# Shaping a minibinder against a NO VEIN C-terminal domain

A surface that mixes leucines with lysines, glutamate and serines poses an awkward chemical problem. A partner has to cover the greasy side chains while leaving the polar ones with either water or a hydrogen bond. That was the problem at this largely helical site on a Protein NO VEIN C-terminal domain-containing protein from Fusobacteriaceae.

Target sequence: MKKKEKKGEEFERISKCLLEEYLKEELEIQKKVEIGLSIKKEHKFDFGNSDYLVECKAYDWTKGKNTPSGKISTLKETLLYFLLAPKSYKKVLVLKKSKIKNSETLLDYFIRLNRYLISDDLMFFEIDEENSTIENKSIKERE

The starting design was a 63-residue minibinder that met the target with two helices and the loop between them.

Starting sequence: SGMTLPELRAHIRRLRRFLRFARYLLRRERGNMSPELYRQIRNIYRSPMADYRAAVRELRRRQ

In each round, a script made replacements in the baseline, meaning the best design so far. Nothing was tested at the bench, so all structures and effects on binding are computed predictions.

1. When F21Y and M49R were introduced into the starting design, predicted binding improved. Tyr21 kept the phenylalanine's packing against target Lys41, Tyr81 and Leu84 but left Leu80, while binder Leu37 picked up the target's own Leu37. Position 49 made no lasting contact either way. Tyrosine plausibly suited its partly polar surroundings, though neither replacement was tested alone. Both entered the baseline.

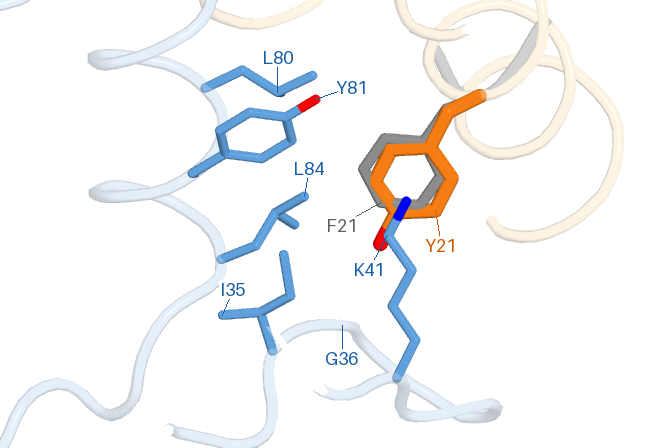
F21Y near target Lys41, Leu80, Tyr81 and Leu84, with the old side chain gray, the new one orange and target residues blue. Throughout, dashed lines are the polar contacts of just the one model drawn; the text goes by what most predictions agree on, which may be fewer bonds.

2. Versus the baseline, E29D with I41E was predicted to bind far worse. Glu29 had hydrogen-bonded to the target loop at Ser38 and Ile39, and Ile41 had rested on target Leu80. The variant could not be placed reliably. A shortened reach to the loop and a charge beside a leucine were both possible causes.

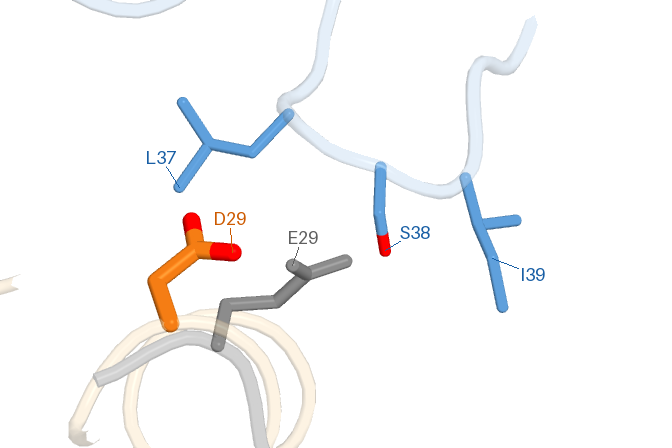
E29D beside target Leu37, Ser38 and Ile39, with the variant laid onto the earlier pose.

3. Applied to the baseline, L37I and I44M disfavored modelled binding. Ile37 kept target Leu83 but lost target Leu37, and Met44 kept target Leu79, Leu80 and Leu117 but lost Lys76. Both side chains stayed hydrophobic, which suggested that shape mattered too.

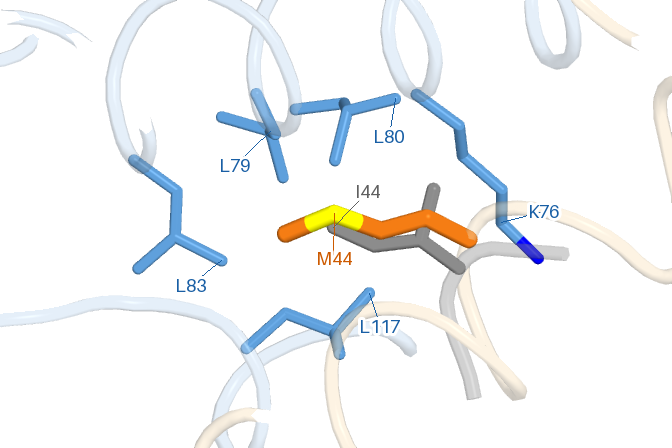
I44M among target Lys76, Leu79, Leu80 and Leu117.

4. Once R14L and A22R were made, predicted binding went down. Position 14 only grazed target Thr74 and Glu77, before and after, and Arg22 lost alanine's faint touch on target Leu80. Elsewhere, binder Arg17 gained a salt bridge to target Glu77, while binder Pro48 left target Ser73. These shifts offered no clear explanation.

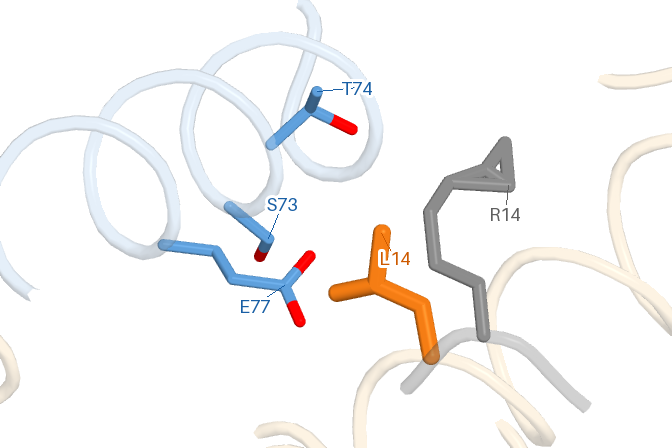
R14L near target Ser73, Thr74 and Glu77.

5. Following Y21F and D51N, the modelled complex showed impaired binding. Phe21 kept the tyrosine's partners and added target Ile35. Asp51 had hydrogen-bonded to target Ser69 and Ser73, whereas Asn51 held only Ser73. A neutral amide is generally a weaker acceptor than a carboxylate, but the missing tyrosine hydroxyl may also have counted.

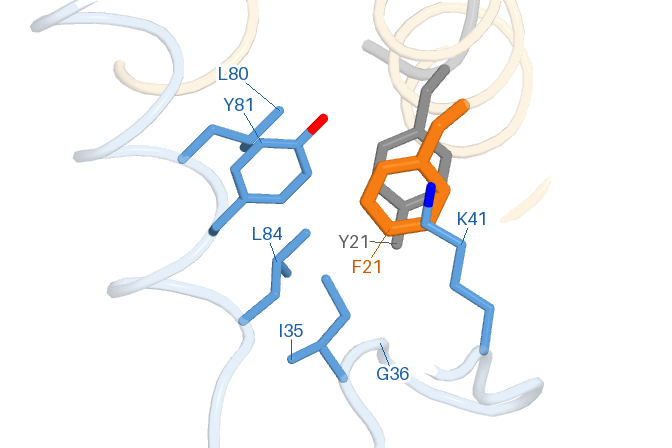
Y21F among target Ile35, Lys41, Tyr81 and Leu84.

6. With A22N and E29Q applied, expected binding was reduced. Asn22 brushed target Leu80, as alanine had. Gln29 kept its hydrogen bonds to target Ser38 but lost the one to the Ile39 backbone. Binder Asn32 also bonded to that serine, while the two Leu37 side chains parted. Either replacement could have been responsible.

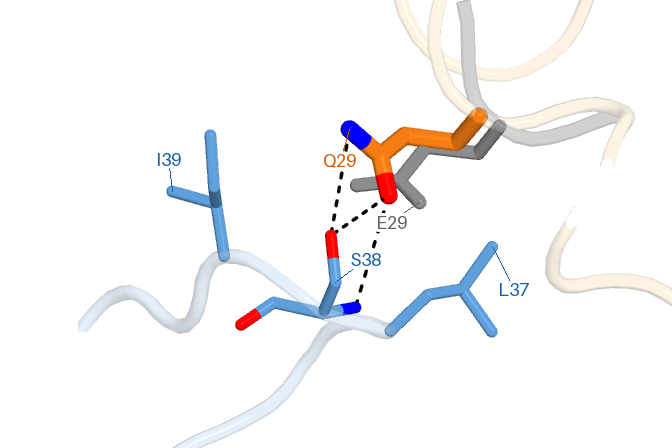
E29Q beside target Leu37, Ser38 and Ile39.

7. When Y21Q was introduced alone, predicted binding weakened. The tyrosine's packing against target Lys41, Tyr81 and Leu84 gave way to glancing contact with Leu80 and Tyr81. Binder Glu29, Leu37 and Pro48 also lost contacts, so the smaller amide appeared to loosen this baseline well beyond its own position.

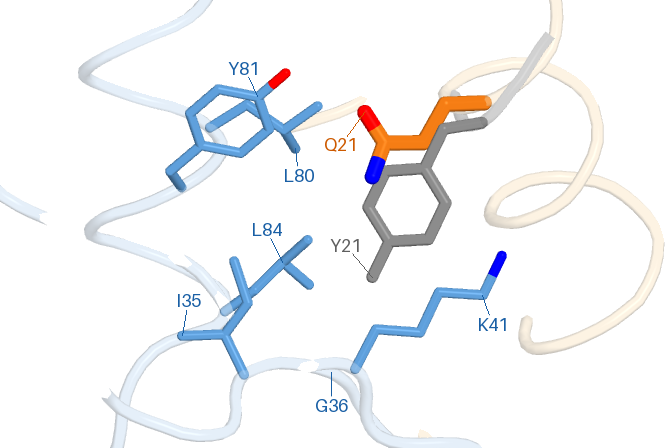
Y21Q near target Lys41, Leu80, Tyr81 and Leu84.

8. Against the baseline, F18R with E29M was computed to bind far worse. Phe18 had lain against target Glu77 and Leu80, and Glu29 had bonded to the target loop. No trustworthy arrangement emerged for the variant. Arginine would bring charge near a leucine, and methionine cannot replace a carboxylate's hydrogen bonds, so both were suspects.

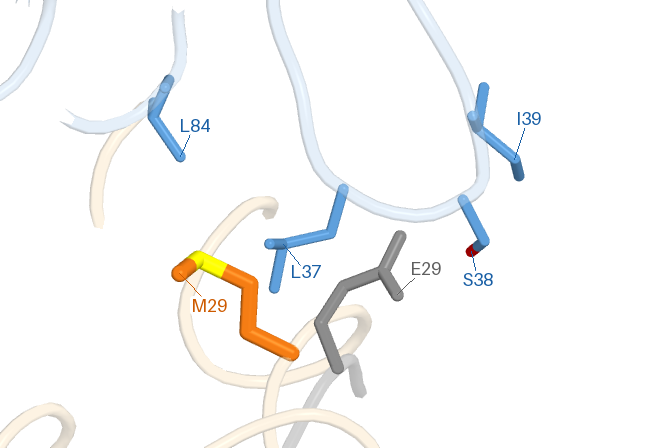
E29M near target Leu37, Ser38, Ile39 and Leu84.

9. Applied together, F18W and R39D favored predicted binding. Trp18 kept target Glu77 and Leu80 and reached Lys76, while Asp39 gave up arginine's slight contact with target Tyr116. Binder Ile44 gained target Leu83, although binder Leu25 and Leu37 shed contacts. The larger ring may have helped by covering the hydrocarbon stems of charged residues, but its effect was not isolated. Both replacements were carried forward.

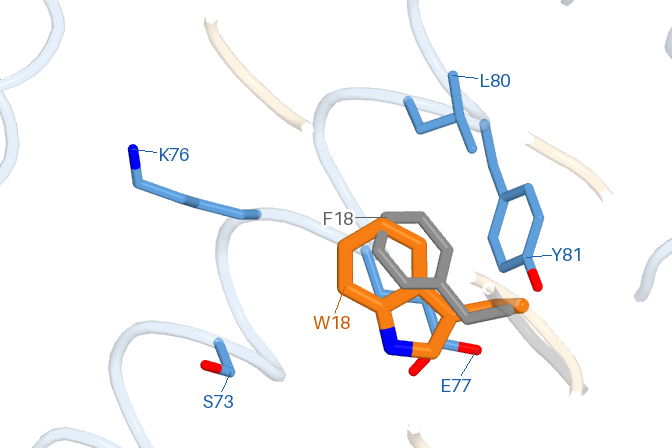
F18W beside target Lys76, Glu77 and Leu80.

10. Once I41K was made, predicted binding fell steeply. Ile41 had sat against target Leu80, and the lysine variant found no dependable placement. Round 2 had ended similarly with the opposite charge here, suggesting that this position needed a nonpolar side chain.

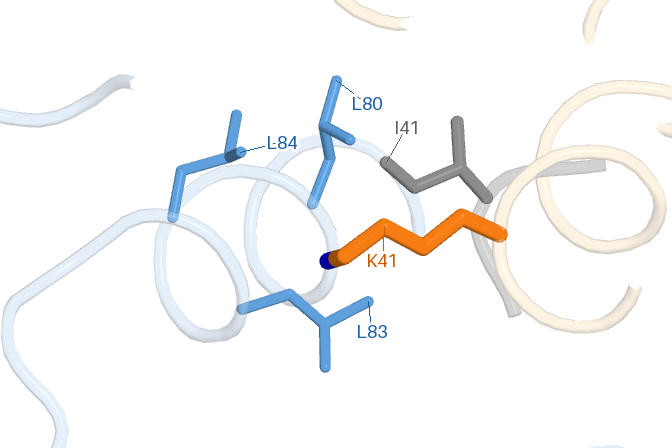
I41K near target Leu80, Leu83 and Leu84, with the variant laid onto the earlier pose.

11. Following E29Q alone, the modelled complex showed essentially unchanged binding. Gln29 kept target Leu37 and a hydrogen bond to Ser38 but lost the backbone bonds. New contacts from binder Leu25 to target Leu37 and binder Asn32 to target Ser38 may have compensated. This cast suspicion on A22N in round 6, although the baseline had since changed. Glu29 stayed.

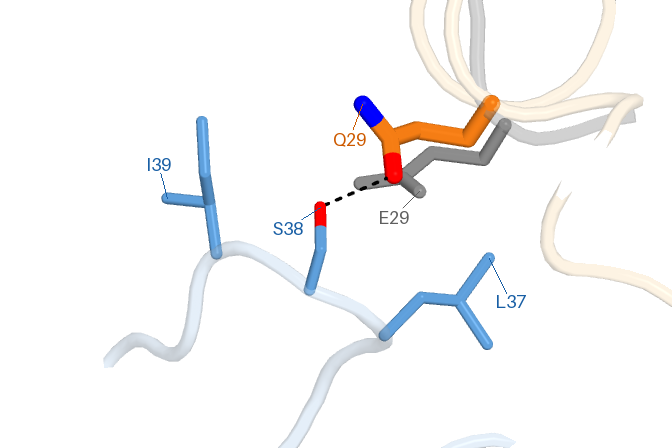
E29Q next to target Leu37, Ser38 and Ile39.

12. With W18L and Y21W applied, expected binding was greatly reduced. Leu18 held target Glu77 but lost Lys76 and Leu80, while Trp21 added target Ile35 and Leu80. Binder Pro48 and Asp51 both let go of target Ser73. Wider contact at position 21 apparently could not offset the losses.

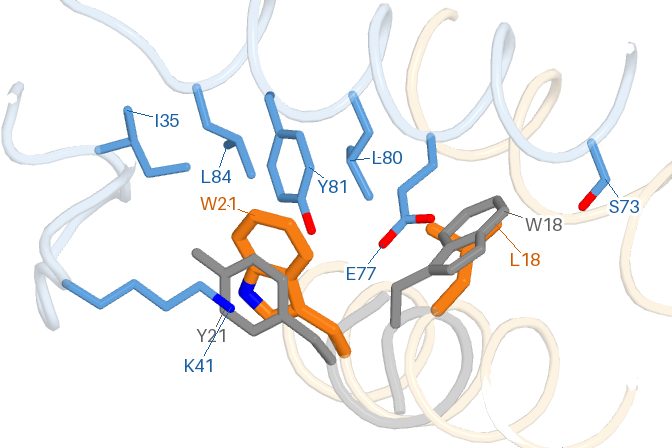
W18L and Y21W among target Ile35, Lys41, Glu77, Leu80 and Leu84.

13. When W18L was introduced with Y21F, predicted binding weakened sharply. Leu18 again held only target Glu77, and Phe21 traded target Lys41 for Leu80. Binder Glu29 and Ile44 lost contacts too. The replacement shared with round 12 pointed toward a need for a large ring at position 18, without proving it.

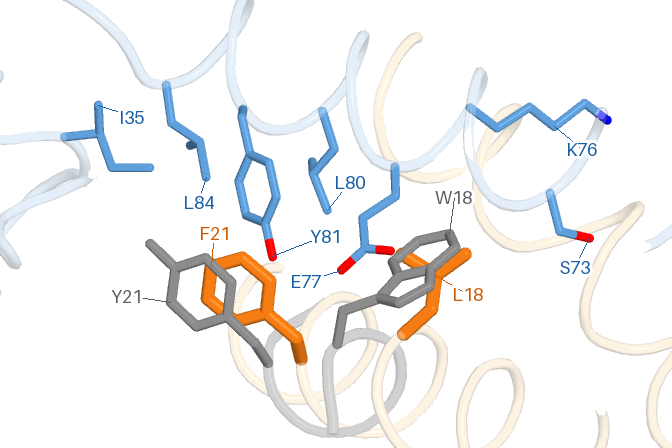
W18L and Y21F among target Lys76, Glu77, Leu80, Tyr81 and Leu84.

14. Versus the baseline, Q40R with I44N was modelled to bind far worse. Arg40 kept target Leu83, exchanged Leu117 for Ser119 and bonded to the Ile118 backbone. Asn44 bonded to the target's Lys76 backbone and kept Leu80, but abandoned Leu79, Leu83 and Leu117. The new hydrogen bonds probably could not repay the loss of hydrophobic packing.

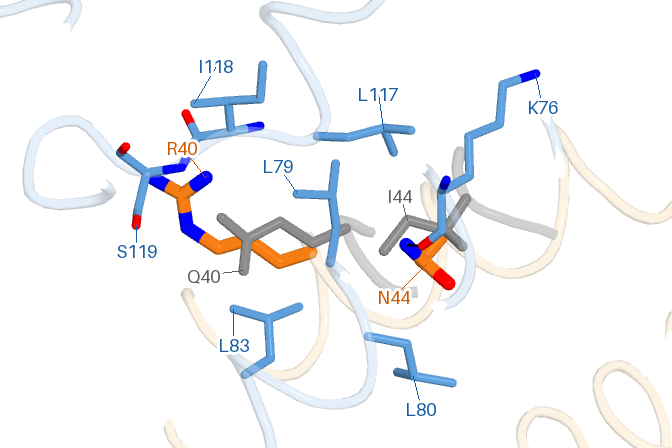
Q40R and I44N near target Lys76, Leu79, Leu80, Leu83, Leu117 and Ile118.

15. Applied alone, P48W favored predicted binding. Proline had touched target Ser73 and Lys76. Trp48 spread across target Lys76, Glu77 and Leu80 and hydrogen-bonded to the Ser73 backbone. Among other shifts, binder Tyr21 and Leu25 reached target Leu80. An indole offers both a broad face and a hydrogen-bond donor, and removing proline may also have relaxed the second helix. Trp48 joined the baseline.

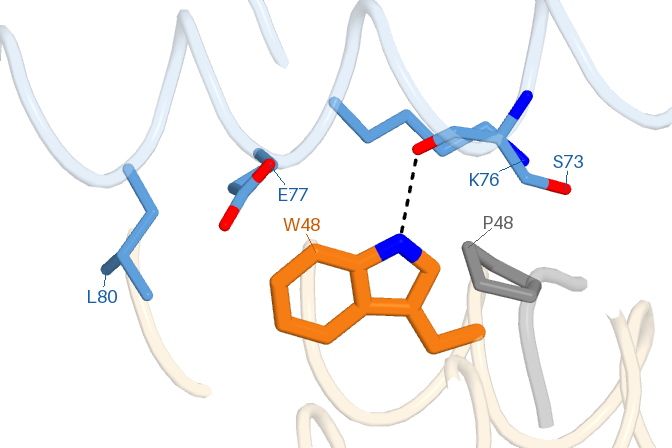
P48W beside target Ser73, Lys76, Glu77 and Leu80.

16. Once L15V and W48Y were made, computed binding stayed about where it was. Position 15 shifted its faint contact from target Ser73 to Glu77. Tyr48 left target Leu80 but covered Ser73, Thr74, Lys76 and Glu77, hydrogen-bonding to the last. Another aromatic donor thus seemed acceptable, though neither replacement was kept.

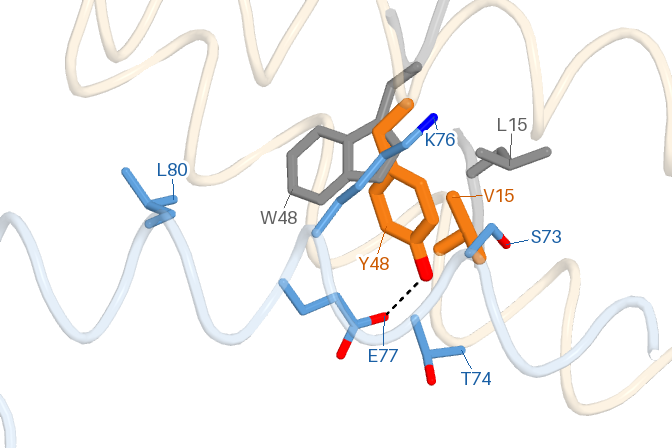
L15V and W48Y near target Ser73, Thr74, Lys76 and Glu77.

17. Following Y21K, the complex showed little change in predicted binding. Tyr21 had leaned on target Lys41, Leu80 and Leu84, whereas Lys21 only skimmed Leu80, Tyr81 and Leu84. The contacts did not explain the contrast with glutamine in round 7. Perhaps the added tryptophans had made this position less important. Tyr21 remained.

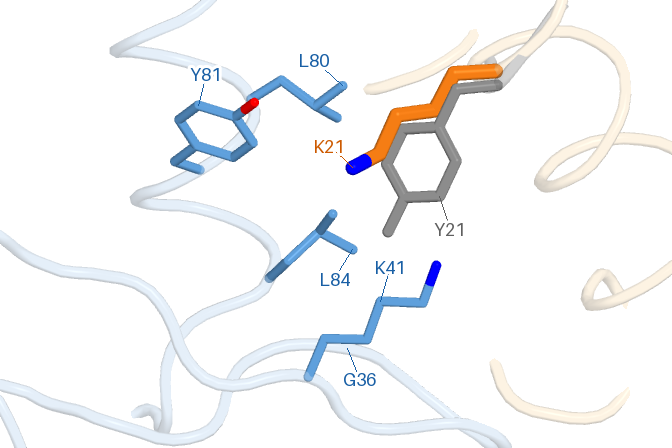
Y21K among target Lys41, Leu80, Tyr81 and Leu84.

18. With Y24Q applied, expected binding was roughly maintained. Tyr24 had rested against target Ile39, and Gln24 found no steady partner, so that contact appeared dispensable. The baseline was left as it was.

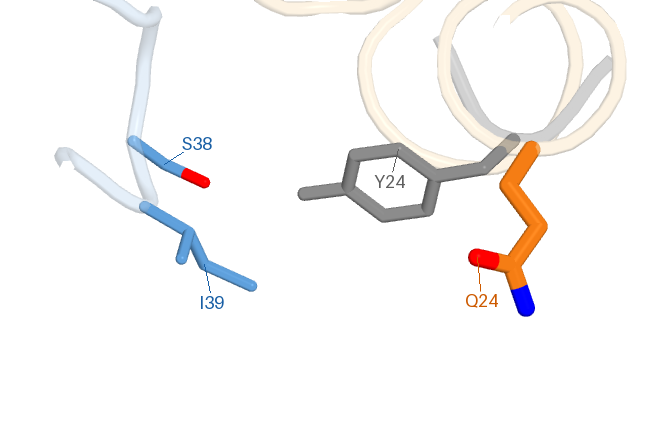
Y24Q beside target Ser38 and Ile39.

The best design overall came from round 15 and carried F18W, F21Y, R39D, P48W and M49R. It was predicted to bind far better than the start, with a confidently modelled interface.

Final sequence: SGMTLPELRAHIRRLRRWLRYARYLLRRERGNMSPELYDQIRNIYRSWRADYRAAVRELRRRQ

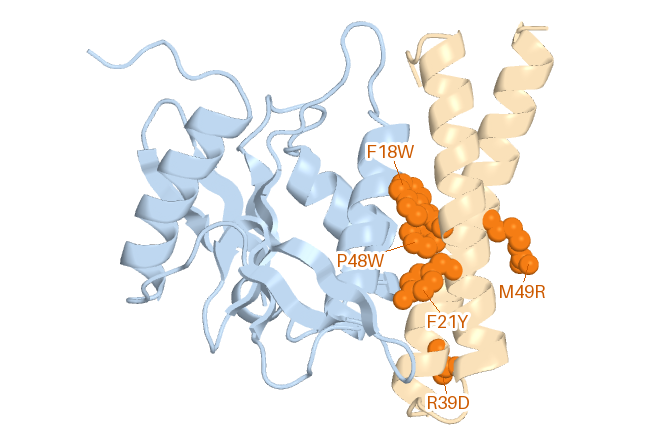
The final complex, with the target pale blue, the binder pale orange and side chains that differ from the start as orange spheres.

The predictions favored a binder that met the target's leucine patch, around Leu79, Leu80 and Leu83, with well-fitting aliphatic side chains: leucine at binder position 37 and isoleucine at 41 and 44. Over the target stretch from Ser73 to Leu80, they favored large aromatics able to donate a hydrogen bond, with tryptophan at binder position 18 and tryptophan or tyrosine at 48. Polar contacts flanked this core, from binder Glu29 or Gln29 to target Ser38 and from binder Asp51 to target Ser73 and Lys76.

Binder position 21 did well with tyrosine and poorly with glutamine, yet accepted lysine in the final design, and position 24 did not need its ring. The clearest thing to avoid was charge at binder position 41. Paired replacements also argued against a small polar residue at 44 and against leucine or arginine at 18.